Nanobody side chains at the active-site face of Bacillus thioredoxin

A tryptophan immediately precedes the first active-site cysteine of Bacillus thioredoxin, offering a binder a broad aromatic surface. This protein was the target for a 120-residue nanobody. All structures were computed, and whether a swap strengthened, weakened or maintained binding was predicted computationally, not measured.

Target sequence: MPVYRVTDMNFNESVFRGTTPVLVEFTAGWCKPCKELASIIEKISDDKKEEAEFYIADVDECYAIAAKYRITALPTVIVFKDGQQISKHEGLATREKLLELLGV

Starting nanobody: DVQLVESGGGLVQAGGSLGLSCAASGTLLVIHRTGWYRQAPGKQREMVATSSKNGDITYADSAKGRFTISRDNAKNTVYLQMNSLKPEDTAVYYCNYMIDIGEAMFLIYWGQGTQVTVSS

Here is the predicted structure of the unmutated complex.
Amino acid sequence: MPVYRVTDMNFNESVFRGTTPVLVEFTAGWCKPCKELASIIEKISDDKKEEAEFYIADVDECYAIAAKYRITALPTVIVFKDGQQISKHEGLATREKLLELLGV
Amino acid sequence: DVQLVESGGGLVQAGGSLGLSCAASGTLLVIHRTGWYRQAPGKQREMVATSSKNGDITYADSAKGRFTISRDNAKNTVYLQMNSLKPEDTAVYYCNYMIDIGEAMFLIYWGQGTQVTVSS
């Protein structure tokens, strides 16, 4: 199942809609390690779709959101819960690390 | 570590021109992408122009035909030539650099911004 893309227009509606954790990977189309991380995230989303939601944000399309959350590295993962950022990780990550960030 | 210094902003009358520059300091820089963004009071930051190492250039619709991005890789400097300026171009202009550090990660650096004010 593909992880859905967010935009500057729908980020808040998508990310702050519910009460489960939301993981957002900040990525770019030219970023090879971002694609490696996205593959791991997609597998987690298959297992955990009732416990968390998963999105990608392309920094070449989400300029306002990338600036707001001070994205200084790619890939970067931010987890949101209850309208708040609860964790942030820069670089590649294992499945185990991503589950830890999500709290599931 | 990389430090970005923007220059060239200022006050200009409508119809005028300004050239912005952004120099990146640091050693052994592999610049993957660079660009100019702007933020007007009360608005979100938006892309103006970007340039990749492969020569791909993208302009926002509002900049096409009036603005030209260029880069001097030997000086690690990116430029934005702005012509036919309009009052709606008034904003703080930021450069950024996306640097390939060879560690399966890219770093993104932003400048501190330079004010451009276009009076009618």

Numbering runs sequentially along each chain, not by an antibody scheme. Initially, the nanobody's CDR1 met the target's W30 and D60, its framework lay against the helix bearing the target's Y63, and CDR3 ran along the target's T72 to L74. Below, swapped residues always belong to the nanobody, and their contact partners to the target.

Step 1. R33L in CDR1 was combined with F106M and L107M in CDR3. R33 had rested on W30 and formed a salt bridge with D60. F106 had touched W30, C31 and P33 and shared a backbone hydrogen bond with L74, while L107 only grazed T72 and A73. The calculation strongly disfavored the trio. No reliable complex emerged, and the lost charge could not be separated from the lost ring as a cause.

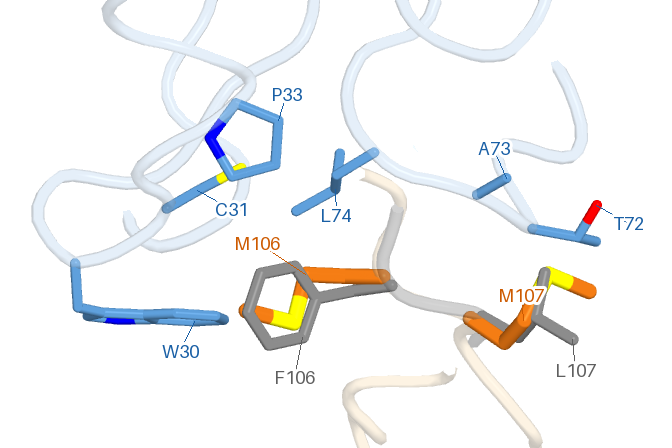
F106M and L107M near the target's W30, P33 and A73, with old side chains gray, new ones orange and target residues blue. These views use one predicted model apiece and draw its polar contacts as dashes; some don't hold up in repeat predictions, and the text doesn't count them.

Step 2. I108L altered a CDR3 residue that lay against T72 and L74 and hydrogen-bonded to T72, backbone to backbone. It was predicted to diminish binding. Leucine kept these contacts and added A73, while the target's Y63 exchanged framework M47 for W110 as a partner. Isoleucine's branch near the backbone may better suit an extended strand.

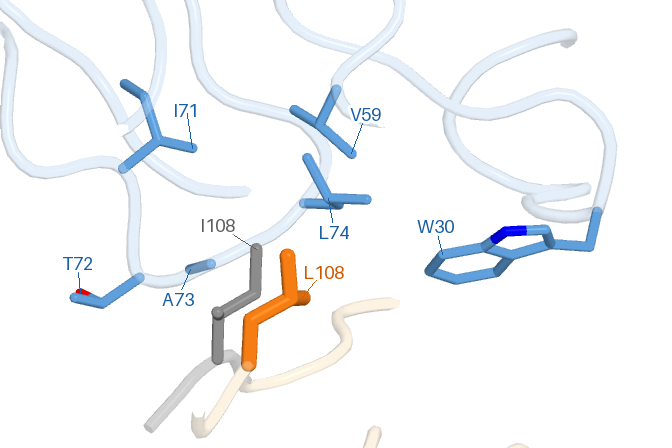
I108L beside the target's T72, A73 and L74.

Step 3. R33Q, M105N and F106K replaced the partner of D60, a CDR3 methionine touching A73, E90 and G91, and the ring against W30, C31 and P33. Predicted binding fell steeply. The model found no dependable placement, perhaps because polar groups now faced largely nonpolar surfaces.

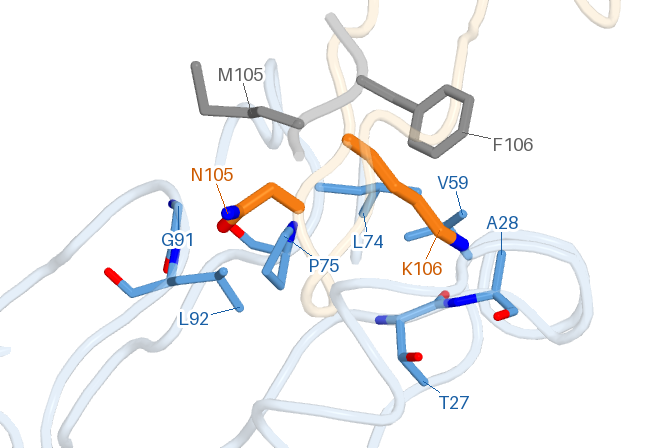
F106K and M105N, laid onto the earlier design's pose, near the target's L74, P75 and G91.

Step 4. F106K alone exchanged the ring touching W30, C31 and P33 for a charged chain. This was heavily disfavored by the calculation. The complex was again uncertain, so lysine by itself could account for step 3, probably because burying its charge here is costly.

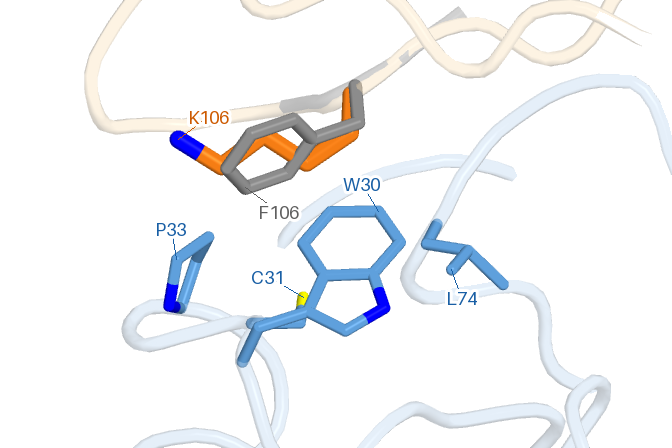
F106K with the target's W30, C31, P33 and L74.

Step 5. H32Y, A104Y and F106L changed a CDR1 histidine resting on W30, a CDR3 alanine touching P33 and L92, and the phenylalanine beside C31. Together they were predicted to diminish binding greatly. No trustworthy contacts remained to explain why.

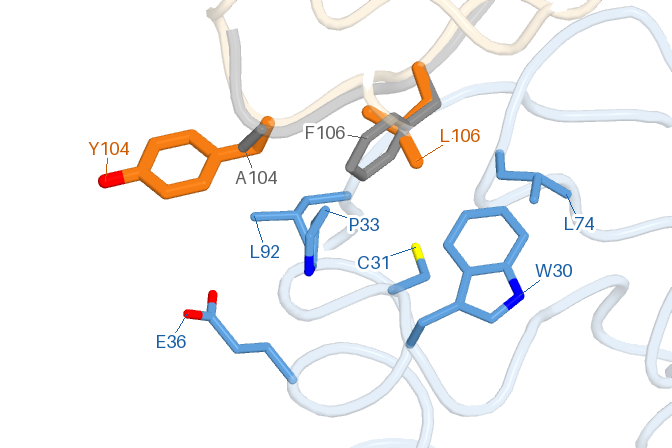
F106L and A104Y near the target's W30, P33, E36 and L92.

Step 6. A104E put an acid in place of the methyl group against P33 and L92. Predicted binding was essentially unchanged, and the swap was not kept. Glutamate retained L92 but lost P33, suggesting room for a longer side chain.

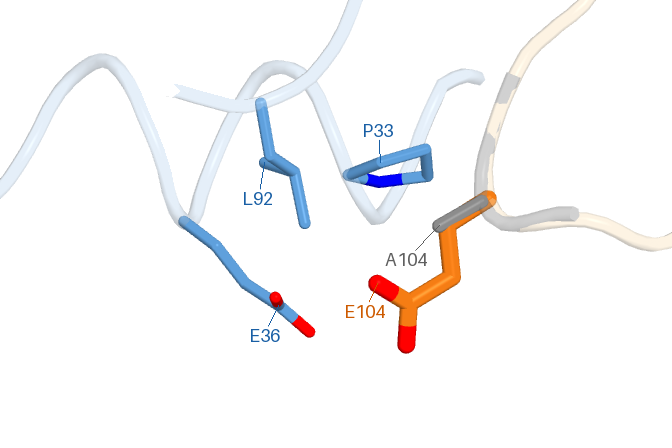
A104E with the target's P33, E36 and L92.

Step 7. R33I, F106Y and L107F removed the charge paired with D60, added a hydroxyl to the ring beside C31, and enlarged the residue skimming T72 and A73. The calculation disfavored them by a wide margin. It gave no credible arrangement, leaving the individual effects unknown.

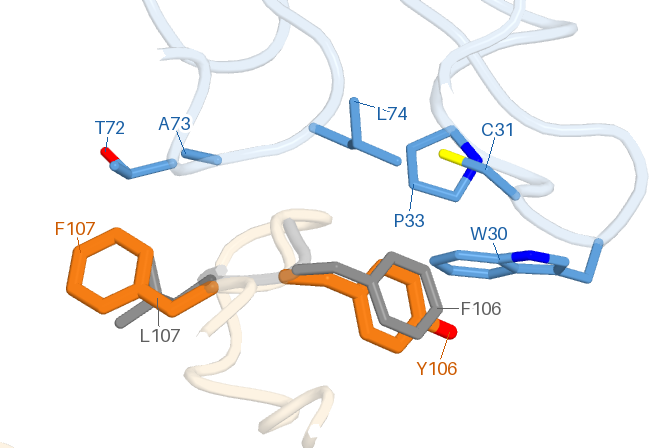
F106Y and L107F near the target's W30, C31, T72 and A73.

Step 8. L28T, at a CDR1 position without lasting target contact, accompanied A104Y beside P33 and L92 and I108L beside T72 and L74. The set was predicted to diminish binding sharply. The binder's position was unresolved; I108L, already unfavorable alone, may have contributed.

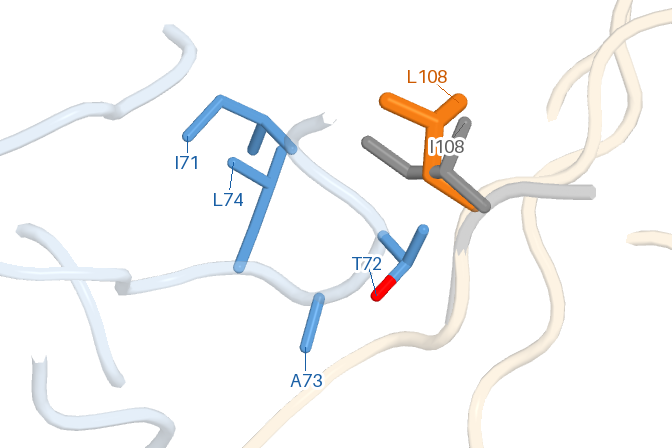
I108L with the target's I71, T72, A73 and L74.

Step 9. H32Y and F106L changed two neighbors of W30, while M105Q replaced the methionine against A73, E90 and G91. A large loss of binding was predicted. Without a dependable structure, the more polar glutamine could not be singled out.

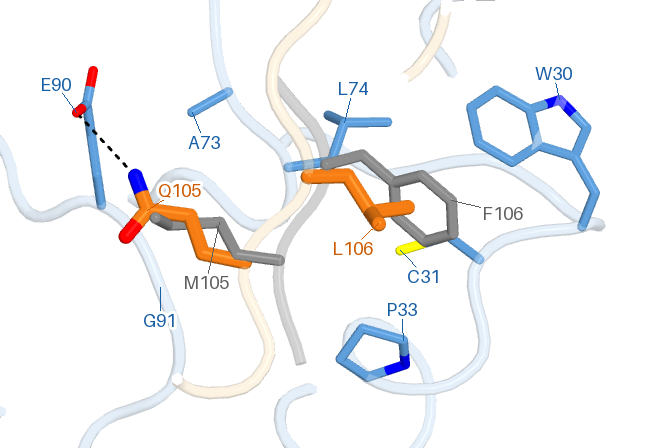
F106L and M105Q near the target's W30, P33, E90 and G91.

Step 10. L107V shortened the side chain that brushed T72 and A73. The calculation was indifferent, and leucine stayed. Valine made the same faint contacts, suggesting that this side chain carried little of the interface.

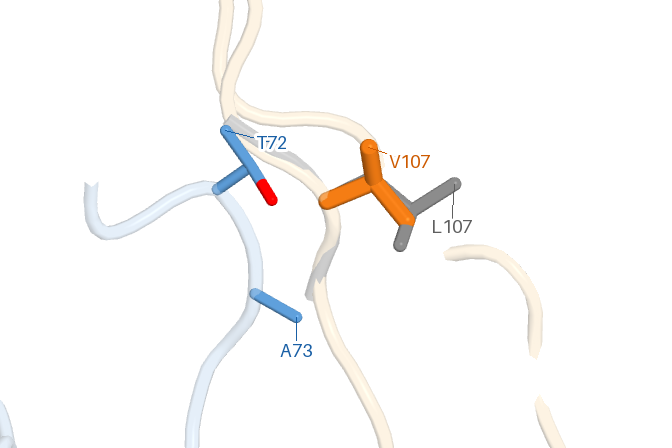
L107V beside the target's T72 and A73.

Step 11. A104Y, M105I and I108L altered CDR3 where it touched P33 and L92, the E90 and G91 stretch, and T72 and L74, respectively. This combination was strongly disfavored by the calculation. Its contacts could not be read reliably, although it shared the suspect I108L with step 8.

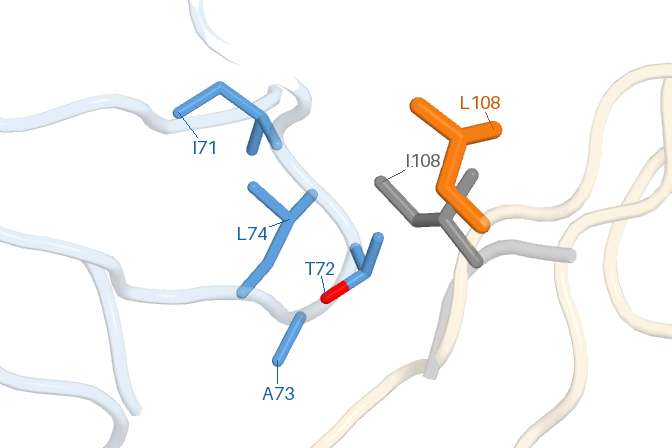
I108L near the target's I71, T72, A73 and L74.

Step 12. I108Y introduced an aromatic ring where isoleucine had nestled against T72 and L74. It was predicted to diminish binding severely. No convincing complex formed. Taken with step 2, this suggested a space sensitive to both shape and bulk.

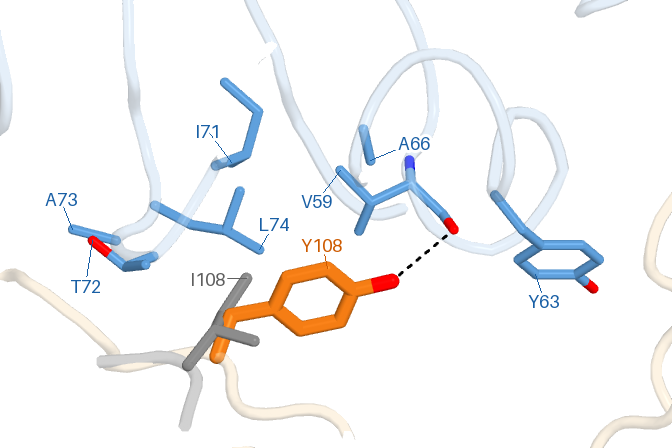
I108Y among the target's Y63, I71, T72 and L74.

Step 13. R33N, F106L and I108A shrank the side chains facing D60, C31 and T72, respectively. The calculation weighed heavily against them. The binder could not be placed with confidence, possibly because so much contact surface disappeared at once.

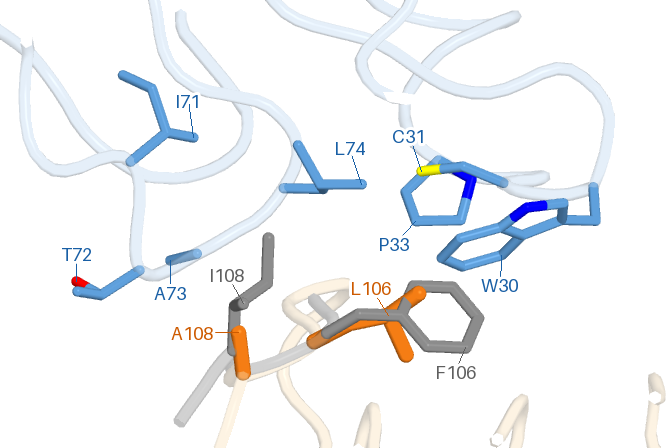
F106L and I108A near the target's W30, P33, T72 and L74.

Step 14. A104P, F106R and L107F replaced the alanine by P33 and L92, the ring by W30 and C31, and the leucine grazing A73. Predicted binding dropped markedly. The pose was unreliable; arginine may have met the same difficulty as lysine, and proline may have constrained the loop. The starting sequence remained the best design so far.

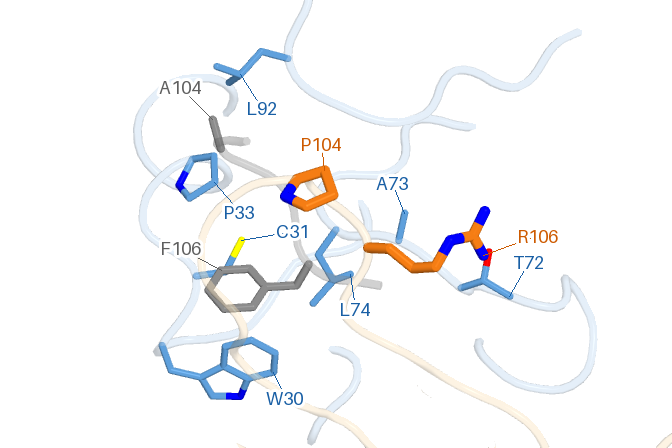
F106R and A104P near the target's W30, C31, P33 and L92.

Step 15. M98V shortened a residue at the base of CDR3 that leaned on W30. It was predicted to boost binding greatly and was carried forward. Valine still touched W30, the nanobody's L107 settled against A73, and W110 replaced M47 at the target's Y63. That exchange had also occurred in step 2, so it was an unlikely explanation alone. A compact, branched residue may have steadied the loop or seated the tryptophan better.

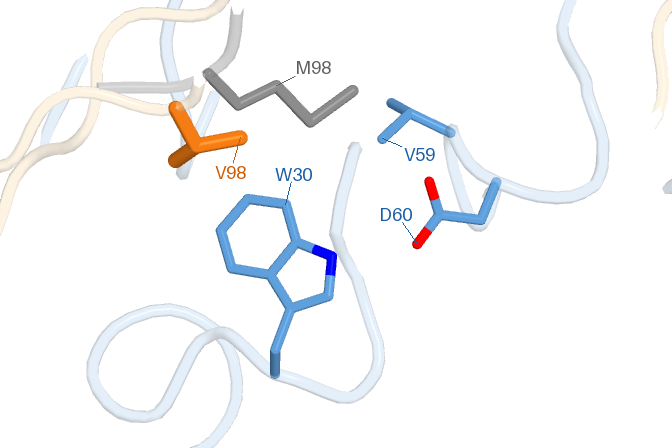
M98V with the target's W30, V59 and D60.

Step 16. H32Y was made in the best design so far, which now carried V98 and in which the histidine only brushed W30. Predicted binding stayed level, so the swap was set aside. Tyrosine lay against W30 and hydrogen-bonded to its backbone, but these added contacts brought no evident benefit.

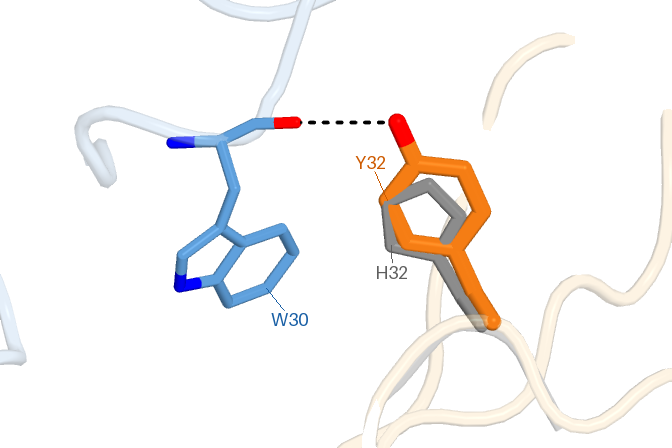
H32Y beside the target's W30.

Step 17. H32Y, A104Y and F106L, the swaps of step 5, were applied with V98 present. Histidine had skimmed W30, alanine had touched P33 and L92, and phenylalanine had covered W30, C31 and P33. The calculation favored the set, and all three were kept. Y32 rested on W30 and hydrogen-bonded to the backbone of the target's W30 and K32. Y104 added E36 to its partners. L106 gave up W30 but retained C31, P33 and the backbone bond to L74, and framework Y37 gained a hydrogen bond to D60. The tyrosines may have compensated for the smaller leucine, although no single swap could be credited. Since only M98V distinguished this variant from step 5, the trio's value depended on position 98.

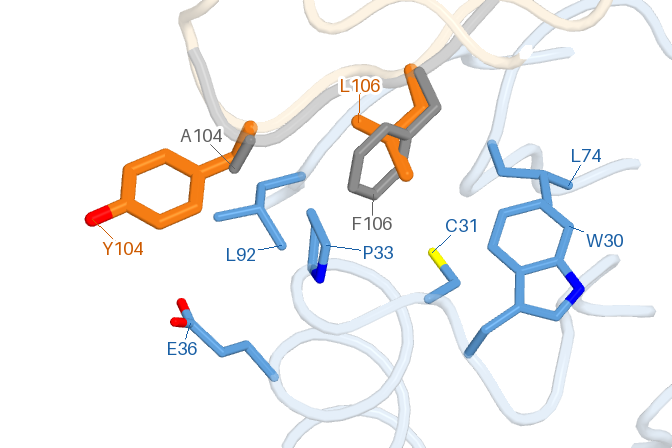
F106L and A104Y with the target's W30, C31, P33, E36 and L92.

The best design overall carried H32Y, M98V, A104Y and F106L. Its interface was modelled with confidence, and it was predicted to bind far better than the start.

Final nanobody: DVQLVESGGGLVQAGGSLGLSCAASGTLLVIYRTGWYRQAPGKQREMVATSSKNGDITYADSAKGRFTISRDNAKNTVYLQMNSLKPEDTAVYYCNYVIDIGEYMLLIYWGQGTQVTVSS

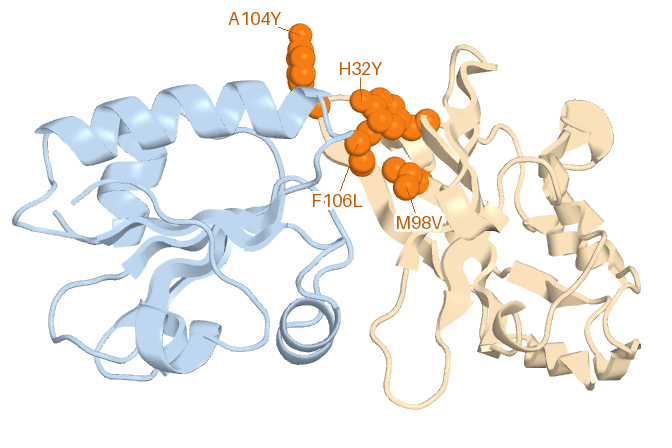
The final complex, with the target pale blue, the nanobody pale orange and side chains differing from the start as orange spheres.

The predictions favored a binder that surrounded the target's W30, with compact valine at 98, the clearest single gain, alongside Y32 and R33. That arginine was never changed alone, and its salt bridge was absent from the final model, where the binder's Y37 engaged D60. Framework Y37, R45 and W110 covered the target's Y63.

In CDR3, the calculation favored backbone hydrogen bonds from positions 106 and 108 to the target's L74 and T72. Position 106 suited a nonpolar side chain against C31 and P33: phenylalanine, or leucine when accompanied by V98 and both new tyrosines. Position 108 preferred isoleucine, 104 had room for glutamate or, in the final combination, tyrosine, and 107 accepted leucine or valine. Methionine remained at 105, though no alternative was tested alone. The predictions argued against positive charge at 106, against leucine or tyrosine at 108, and against assuming that swaps disfavored in one background would be disfavored in another.